The target is a bacterial transcriptional regulator of the ArsR family, and the binder is a nanobody.

Target sequence: MYYLSVMKREEQNMAEERRFEILKALAHPTRVEILEILRRGEECVCRIVPAVAGSQPNTSKHLAILKNAGILSTRQEGTMTFYWVVDTRVYEILDLADQMVKRMERERAA

Starting nanobody: QVQLVESGGGLVQVGGSLRLSCVVSGSDFSSYNVGWYRQAPGKRREMVADIYTDGGTVYAGSVKGRFTISRDNAKKTSYLQMNNVKPEDTGVYYCRLTNGHNYWGQGTQVTVSS

Structure prediction before any mutation:
Amino acid sequence: MYYLSVMKREEQNMAEERRFEILKALAHPTRVEILEILRRGEECVCRIVPAVAGSQPNTSKHLAILKNAGILSTRQEGTMTFYWVVDTRVYEILDLADQMVKRMERERAA
Amino acid sequence: QVQLVESGGGLVQVGGSLRLSCVVSGSDFSSYNVGWYRQAPGKRREMVADIYTDGGTVYAGSVKGRFTISRDNAKKTSYLQMNNVKPEDTGVYYCRLTNGHNYWGQGTQVTVSS
């Protein structure tokens, strides 16, 4: 009973930590650009890098951040590396942020 | 070997309805999220709807209120109910399974005519 209660609390704390990791991973304009490209389902690195502003090493760093946060998954196919979003509910977060910004823009223009 | 077979495509009149099916074999279907994507000629593939292992759903803004995604884990099947279809809904519809893996079907053609 007692250590089951402690284990349950630790699992809850780890879940809360993962939520923050997801939010931190979304908080960068380059990573948002990558996610917008991936709305199509999947893309190879060869098509992601030229579509994103910045250098190839910097883009690979951002892909790794998104992967390590559990937002992206990857596979190798020959010499090509493909990425995709595992759970597209991350787009709901981005879209809600967009709606908040649009409301602010309308209020400013009024 | 994971296989996804879409069916139910065809010709449908503007404002009409169509139901697509995606039958999956060779996997524990219940552990995968299911997505429907579409691609019109000369355009990039786009997400239409997703249904998750917990039953939650997400829709593209262009289809919200008109399309409904569902799944039947016992039949290893996902459905896309398309209501009040528009010419811009024309394209090849693909179903997709994902978690740590990413599998695609061959697609089924939907053509909306006036």
């Amino acid at each position: 009973m007692y250590y089951l209660s402690v284990m349950k609390r630790e699992e809850q704390n780890m879940a809360e930590e993962r939520r923050f990791e997801i939010l931190k991973a979304l908080a960068h304009p380059t990573r948002v650009e990558i996610l917008e490209i991936l709305r199509r389902g999947e893309e190879c690195v060869c098509r992601i890098v030229p579509a994103v502003a910045g250098s190839q090493p910097n883009t690979s760093k951002h892909l790794a951040i998104l992967k390590n946060a559990g937002i992206l998954s990857t596979r190798q196919e020959g010499t090509m590396t493909f990425y995709w979003v595992v759970d597209t509910r991350v787009y709901e977060i981005l879209d809600l942020a967009d709606q908040m910004v649009k409301r602010m823009e309308r209020e400013r223009a009024a | 070997q994971v296989q996804l077979v879409e069916s139910g495509g065809g010709l449908v009149q503007v404002g009409g309805s169509l139901r697509l099916s995606c039958v999956v074999s060779g996997s524990d279907f219940s552990s995968y999220n299911v997505g429907w994507y579409r691609q019109a000629p000369g355009k990039r593939r786009e997400m239409v709807a997703d249904i998750y292992t917990d039953g939650g759903t997400v829709y593209a803004g262009s289809v919200k209120g008109r399309f409904t995604i569902s799944r039947d884990n016992a039949k290893k099947t996902s459905y896309l109910q398309m209501n009040n279809v528009k010419p811009e809904d024309t394209g090849v519809y693909y179903c997709r399974l994902t978690n740590g893996h990413n599998y695609w079907g061959q697609g089924t053609q939907v053509t909306v005519s006036s």

The site on the target combines helical residues (Arg39, Arg40, Thr88, Arg89, Glu92), strand residues (Ser73, Arg75, Trp84, Val85) and loop residues (Gly41, Glu42, Val86, Asp87). Numbering runs sequentially along each chain, with no antibody scheme applied.

All structures and binding outcomes here are computer predictions, not measurements. Each mutant is compared with the parent sequence, meaning the best design up to that point.

What happens with N102L, in the nanobody's CDR3?

Prediction: The mutation is expected to help. Asn102 hydrogen-bonds to the target's Glu42 and rests against its Trp84, whereas leucine packs against both. New hydrogen bonds link nanobody Trp104 to Glu42 and nanobody Arg96 to the target's Val85 backbone. A nonpolar side chain probably suits the tryptophan's ring, and this mutant becomes the parent sequence.

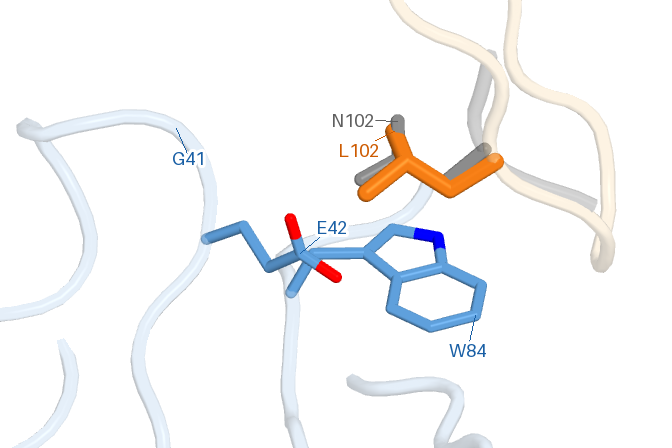
N102L near target Gly41, Glu42 and Trp84, with the old side chain gray, the new one orange and target residues blue. The close-ups each come from a single predicted structure, whose polar contacts are dashed; some don't hold up in repeat predictions, and the text doesn't count them.

What does G100H do, in the same loop?

Prediction: It is predicted to be helpful, and is kept. Histidine retains glycine's backbone hydrogen bond to target Ser73 and adds no contact of its own. Nanobody Arg96 now lies against target Gly41, but the contacts offer little explanation for the gain.

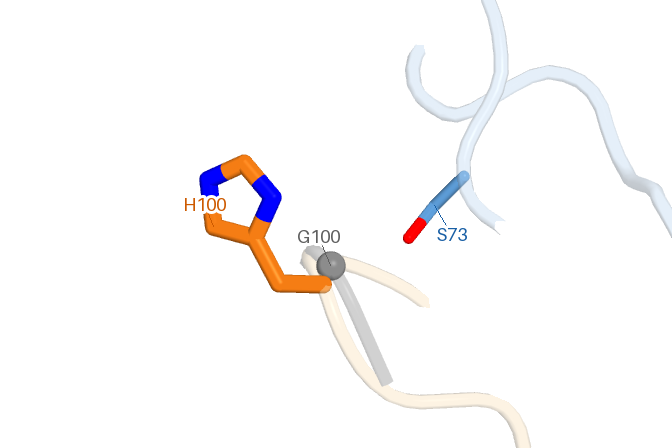
G100H beside target Ser73.

How does Y52D fare in CDR2?

Prediction: Predicted binding is much weaker. Tyr52 lies against the target's Asp87 and Arg89 and hydrogen-bonds to its Thr88; with aspartate, no reliable binding arrangement emerges. The shorter side chain likely gives up that packing while bringing negative charge near Asp87.

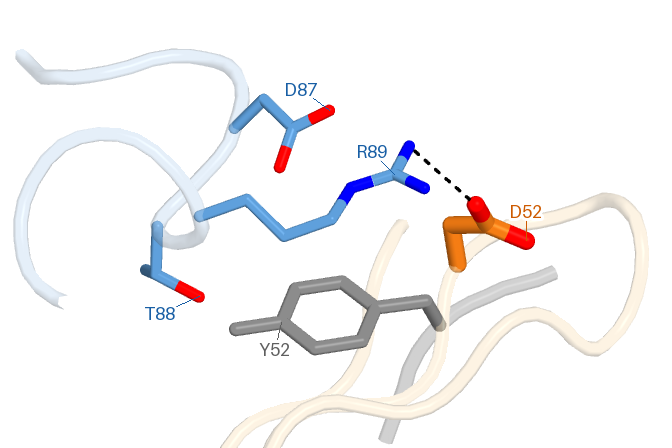
Y52D with target Asp87, Thr88 and Arg89.

What about L102F, back in CDR3?

Prediction: This is expected to hurt badly. Leu102 fits against target Glu42 and Trp84, but the phenylalanine mutant cannot be docked with confidence. Both side chains are nonpolar, so the larger, rigid ring may be the wrong shape for the space.

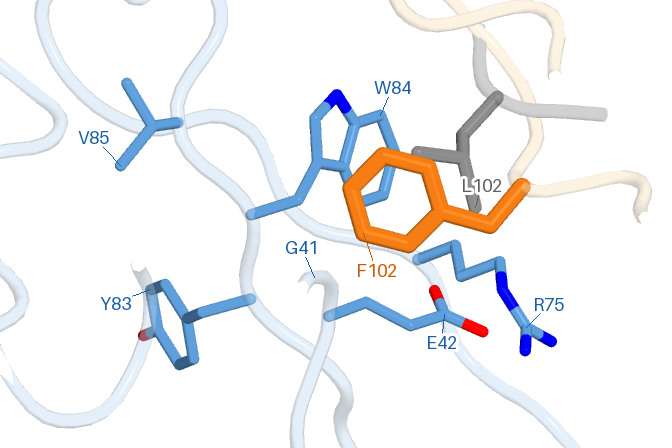
L102F among target residues including Glu42, Arg75 and Trp84.

What follows from N33Y, in CDR1?

Prediction: The mutation is predicted to be harmful. Asn33 hydrogen-bonds to the backbone of target Val86, while tyrosine only leans on Val86 and Asp87. Nanobody Tyr52 also loses touch with Asp87, and Arg96 stops packing against target Gly41. The ring seems to trade away a useful bond and disturb its neighbors.

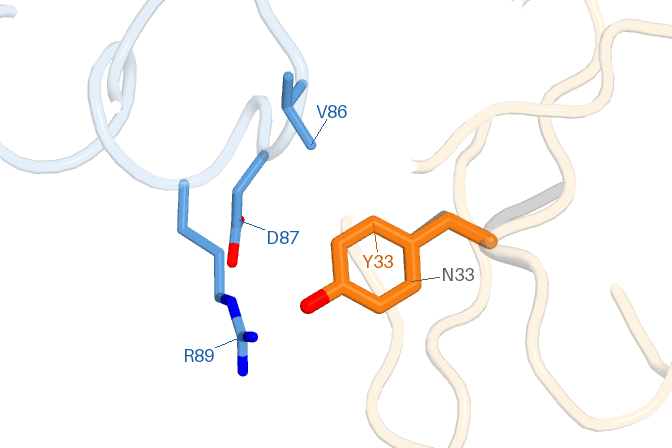
N33Y near target Val86, Asp87 and Arg89.

How does the interface respond to D54A, in CDR2?

Prediction: Binding is predicted to be far weaker. Asp54 forms a salt bridge with target Arg89, which alanine cannot make, and the modelled complex becomes uncertain. That charge pair probably anchors the loop.

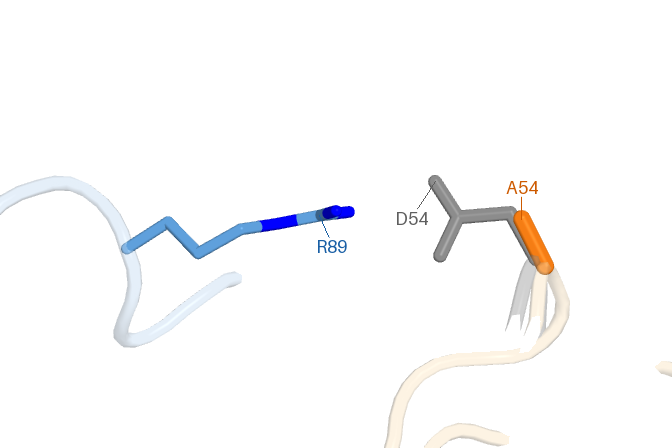
D54A overlaid on the parent's pose, beside target Arg89.

What is the effect of Y52G?

Prediction: It is predicted to be very harmful. Glycine has no side chain to replace tyrosine's contacts with target Asp87, Thr88 and Arg89, and no dependable complex results. Since glycine adds no charge, missing bulk may be a problem it shares with aspartate.

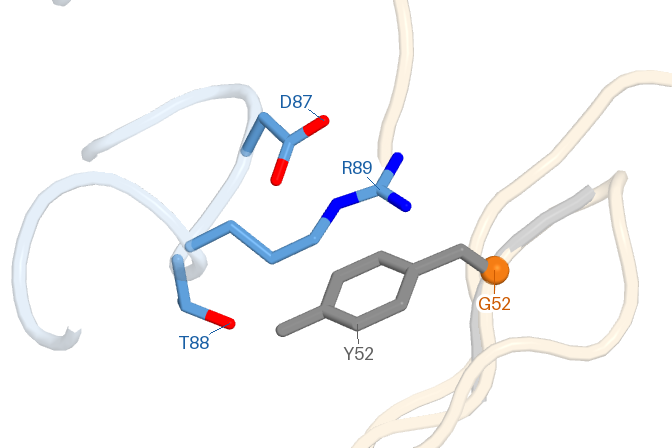
Y52G overlaid on the parent's pose, with target Asp87, Thr88 and Arg89.

And Y52F, at the same position?

Prediction: Predicted binding is stronger, giving a new parent sequence. Phenylalanine keeps the ring against target Asp87 and Arg89, but lacks the hydroxyl and loses the hydrogen bond to Thr88. What this position seems to need is nonpolar bulk, and that bond is dispensable.

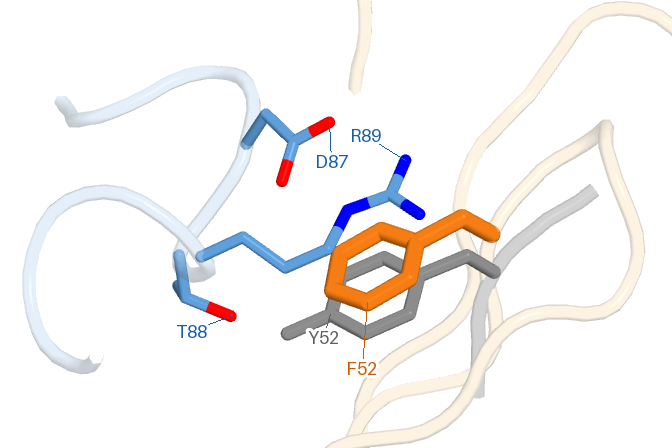
Y52F with target Asp87, Thr88 and Arg89.

Where does N99I, in CDR3, lead?

Prediction: The change is expected to hurt. Asn99 makes a backbone hydrogen bond to target Trp84; isoleucine instead touches target Val86. Nanobody Thr98 swaps its hydrogen bond to Trp84 for simple packing, and Arg96 loses its bond to target Val85. The branched side chain may shift the loop out of alignment.

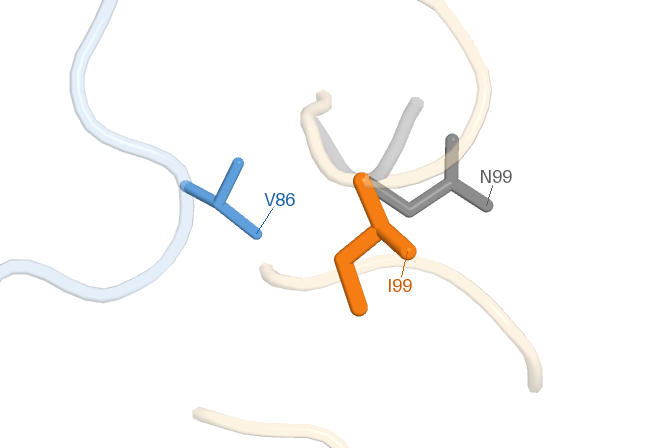
N99I beside target Val86.

What does the pair N33R/R96F do across CDR1 and CDR3?

Prediction: Together they are predicted to be very harmful. In the parent sequence, Asn33 bonds to the target's backbone at Val86, and Arg96 does so at Gly41 and Val85. The double mutant has no convincing placement on the target. Losing these bonds is a plausible cause, though the two mutations' effects cannot be separated.

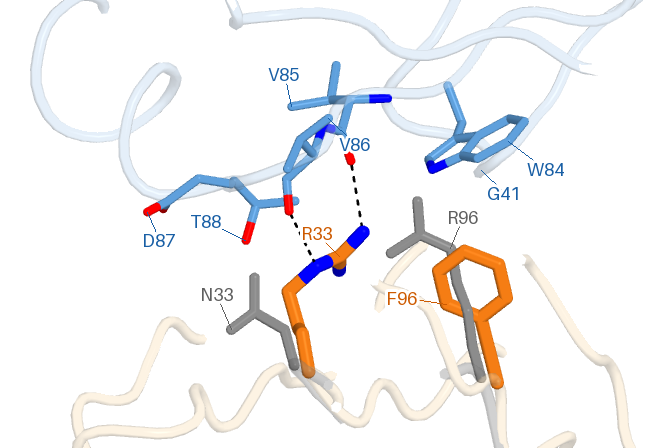
N33R/R96F with target Gly41 and the stretch from Trp84 to Thr88.

What if Arg96 alone changes, as R96M?

Prediction: Predicted binding is weaker. Arginine packs against target Gly41 and bonds to the backbone there and at Val85, whereas methionine makes no lasting contact. Like phenylalanine, it has no side-chain hydrogen-bond donors, which these backbone groups appear to want.

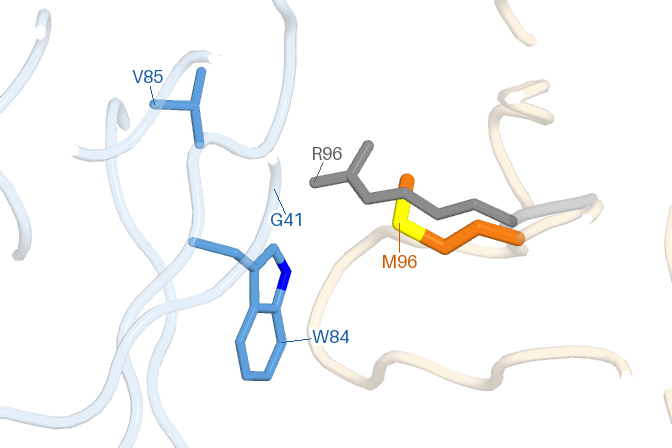
R96M near target Gly41, Trp84 and Val85.

How does L102R turn out?

Prediction: It is expected to hurt greatly. Where leucine sits against target Glu42 and Trp84, arginine lies against target Arg75, a like charge. Nanobody His101 gains packing and a hydrogen bond with Trp84, but Thr98 and Asn99 lose their bonds to it, and Arg96 its bond to target Val85. The long, charged side chain appears to unseat CDR3.

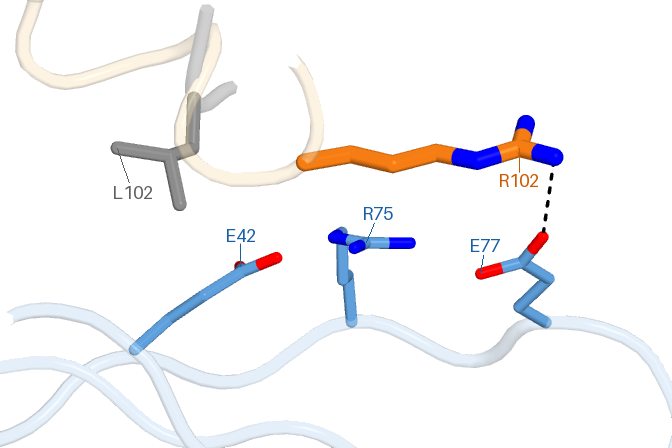
L102R near target Glu42, Arg75 and Glu77, with the parent nanobody overlaid on the new pose.

What comes of F52M/T98V, in CDR2 and CDR3?

Prediction: The pair is predicted to be helpful and joins the parent sequence. Met52 keeps phenylalanine's contacts with target Asp87 and Arg89 and also reaches Thr88. Val98 packs against target Trp84, where threonine made a hydrogen bond. Better nonpolar fit may explain the gain, but neither mutation can be credited alone.

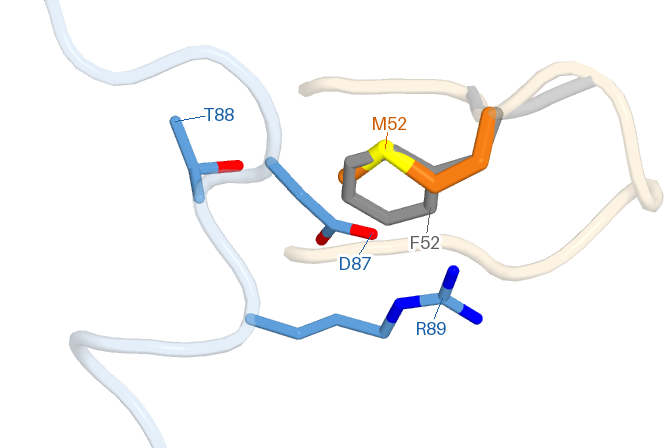
F52M with target Asp87, Thr88 and Arg89.

What does L102R do with Met52 and Val98 in place?

Prediction: Again, predicted binding is much weaker. Leucine's packing against target Glu42 and Trp84 gives way to a complex that cannot be modelled reliably. Arginine seems a poor match here in both backgrounds, despite the nearby glutamate.

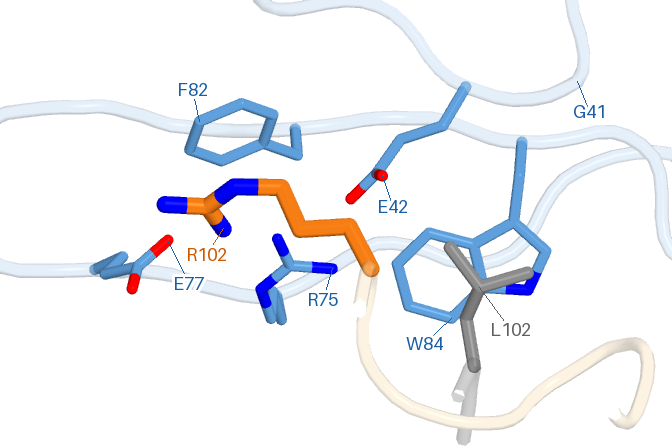
L102R overlaid on the parent's pose, among target residues including Glu42, Arg75 and Trp84.

How about N99S?

Prediction: The mutation is predicted to be severely harmful. Asn99 holds target Trp84 through a backbone hydrogen bond, and the serine mutant finds no credible docking. Serine could make that same bond, so the contacts do not explain the result. Taken with the isoleucine mutant, it suggests that asparagine supports the loop's shape.

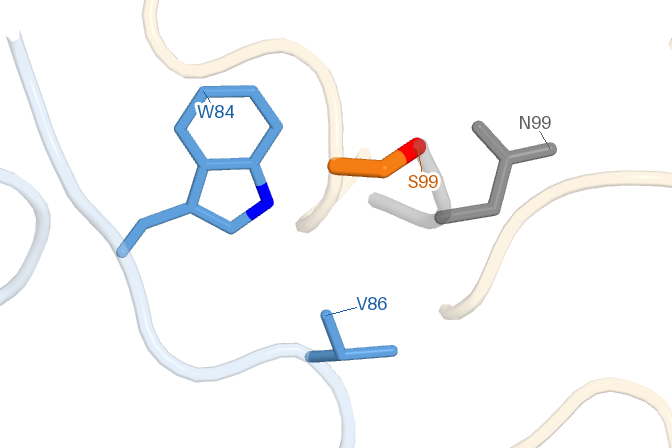
N99S near target Trp84 and Val86.

What happens with D50R, in CDR2?

Prediction: It is expected to hurt considerably. Asp50 both touches and hydrogen-bonds to target Thr88, while with arginine the nanobody's position is unresolved. A much longer side chain of opposite charge probably cannot reproduce that close fit.

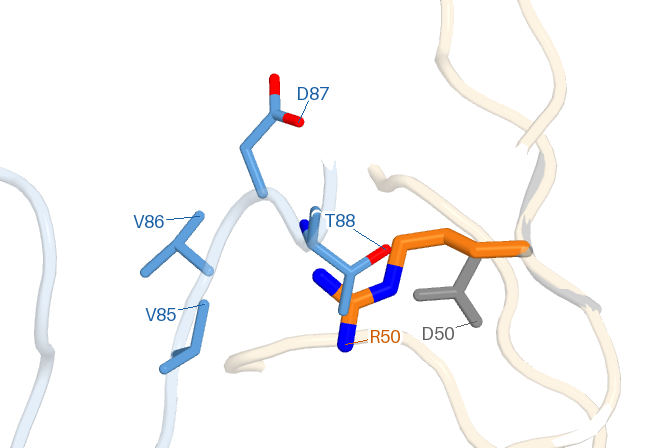
D50R overlaid on the parent's pose, with target Val85, Val86, Asp87 and Thr88.

The best design overall carries F52 onward to methionine and, relative to the start, is Y52M/T98V/G100H/N102L. Its predicted binding is much stronger than the starting nanobody's, and its interface is modelled with confidence.

Final nanobody: QVQLVESGGGLVQVGGSLRLSCVVSGSDFSSYNVGWYRQAPGKRREMVADIMTDGGTVYAGSVKGRFTISRDNAKKTSYLQMNNVKPEDTGVYYCRLVNHHLYWGQGTQVTVSS

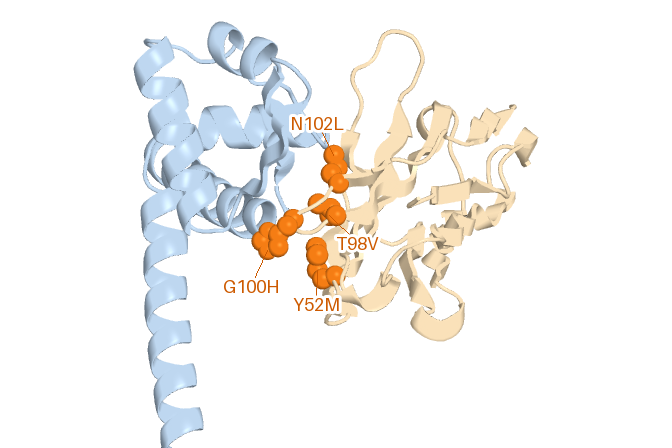
The final complex, with the target pale blue, the nanobody pale orange and side chains that differ from the start as orange spheres.

So what does this target want from a binder? Around its Trp84, the predictions favor modest nonpolar side chains: leucine at nanobody position 102, and valine at 98, though that was tested only in a pair. Against the target's Asp87 to Arg89, they favor nonpolar bulk at position 52, phenylalanine or methionine.

They also favor keeping the nanobody's polar anchors: Asp54 for target Arg89, Asp50 for Thr88, and Asn33 and Arg96 for the backbone at Val86, Val85 and Gly41. Asn99 and His100 are preferred too, for less clear reasons. The changes to avoid are small side chains at 52, phenylalanine or arginine at 102, and replacements that remove those anchors.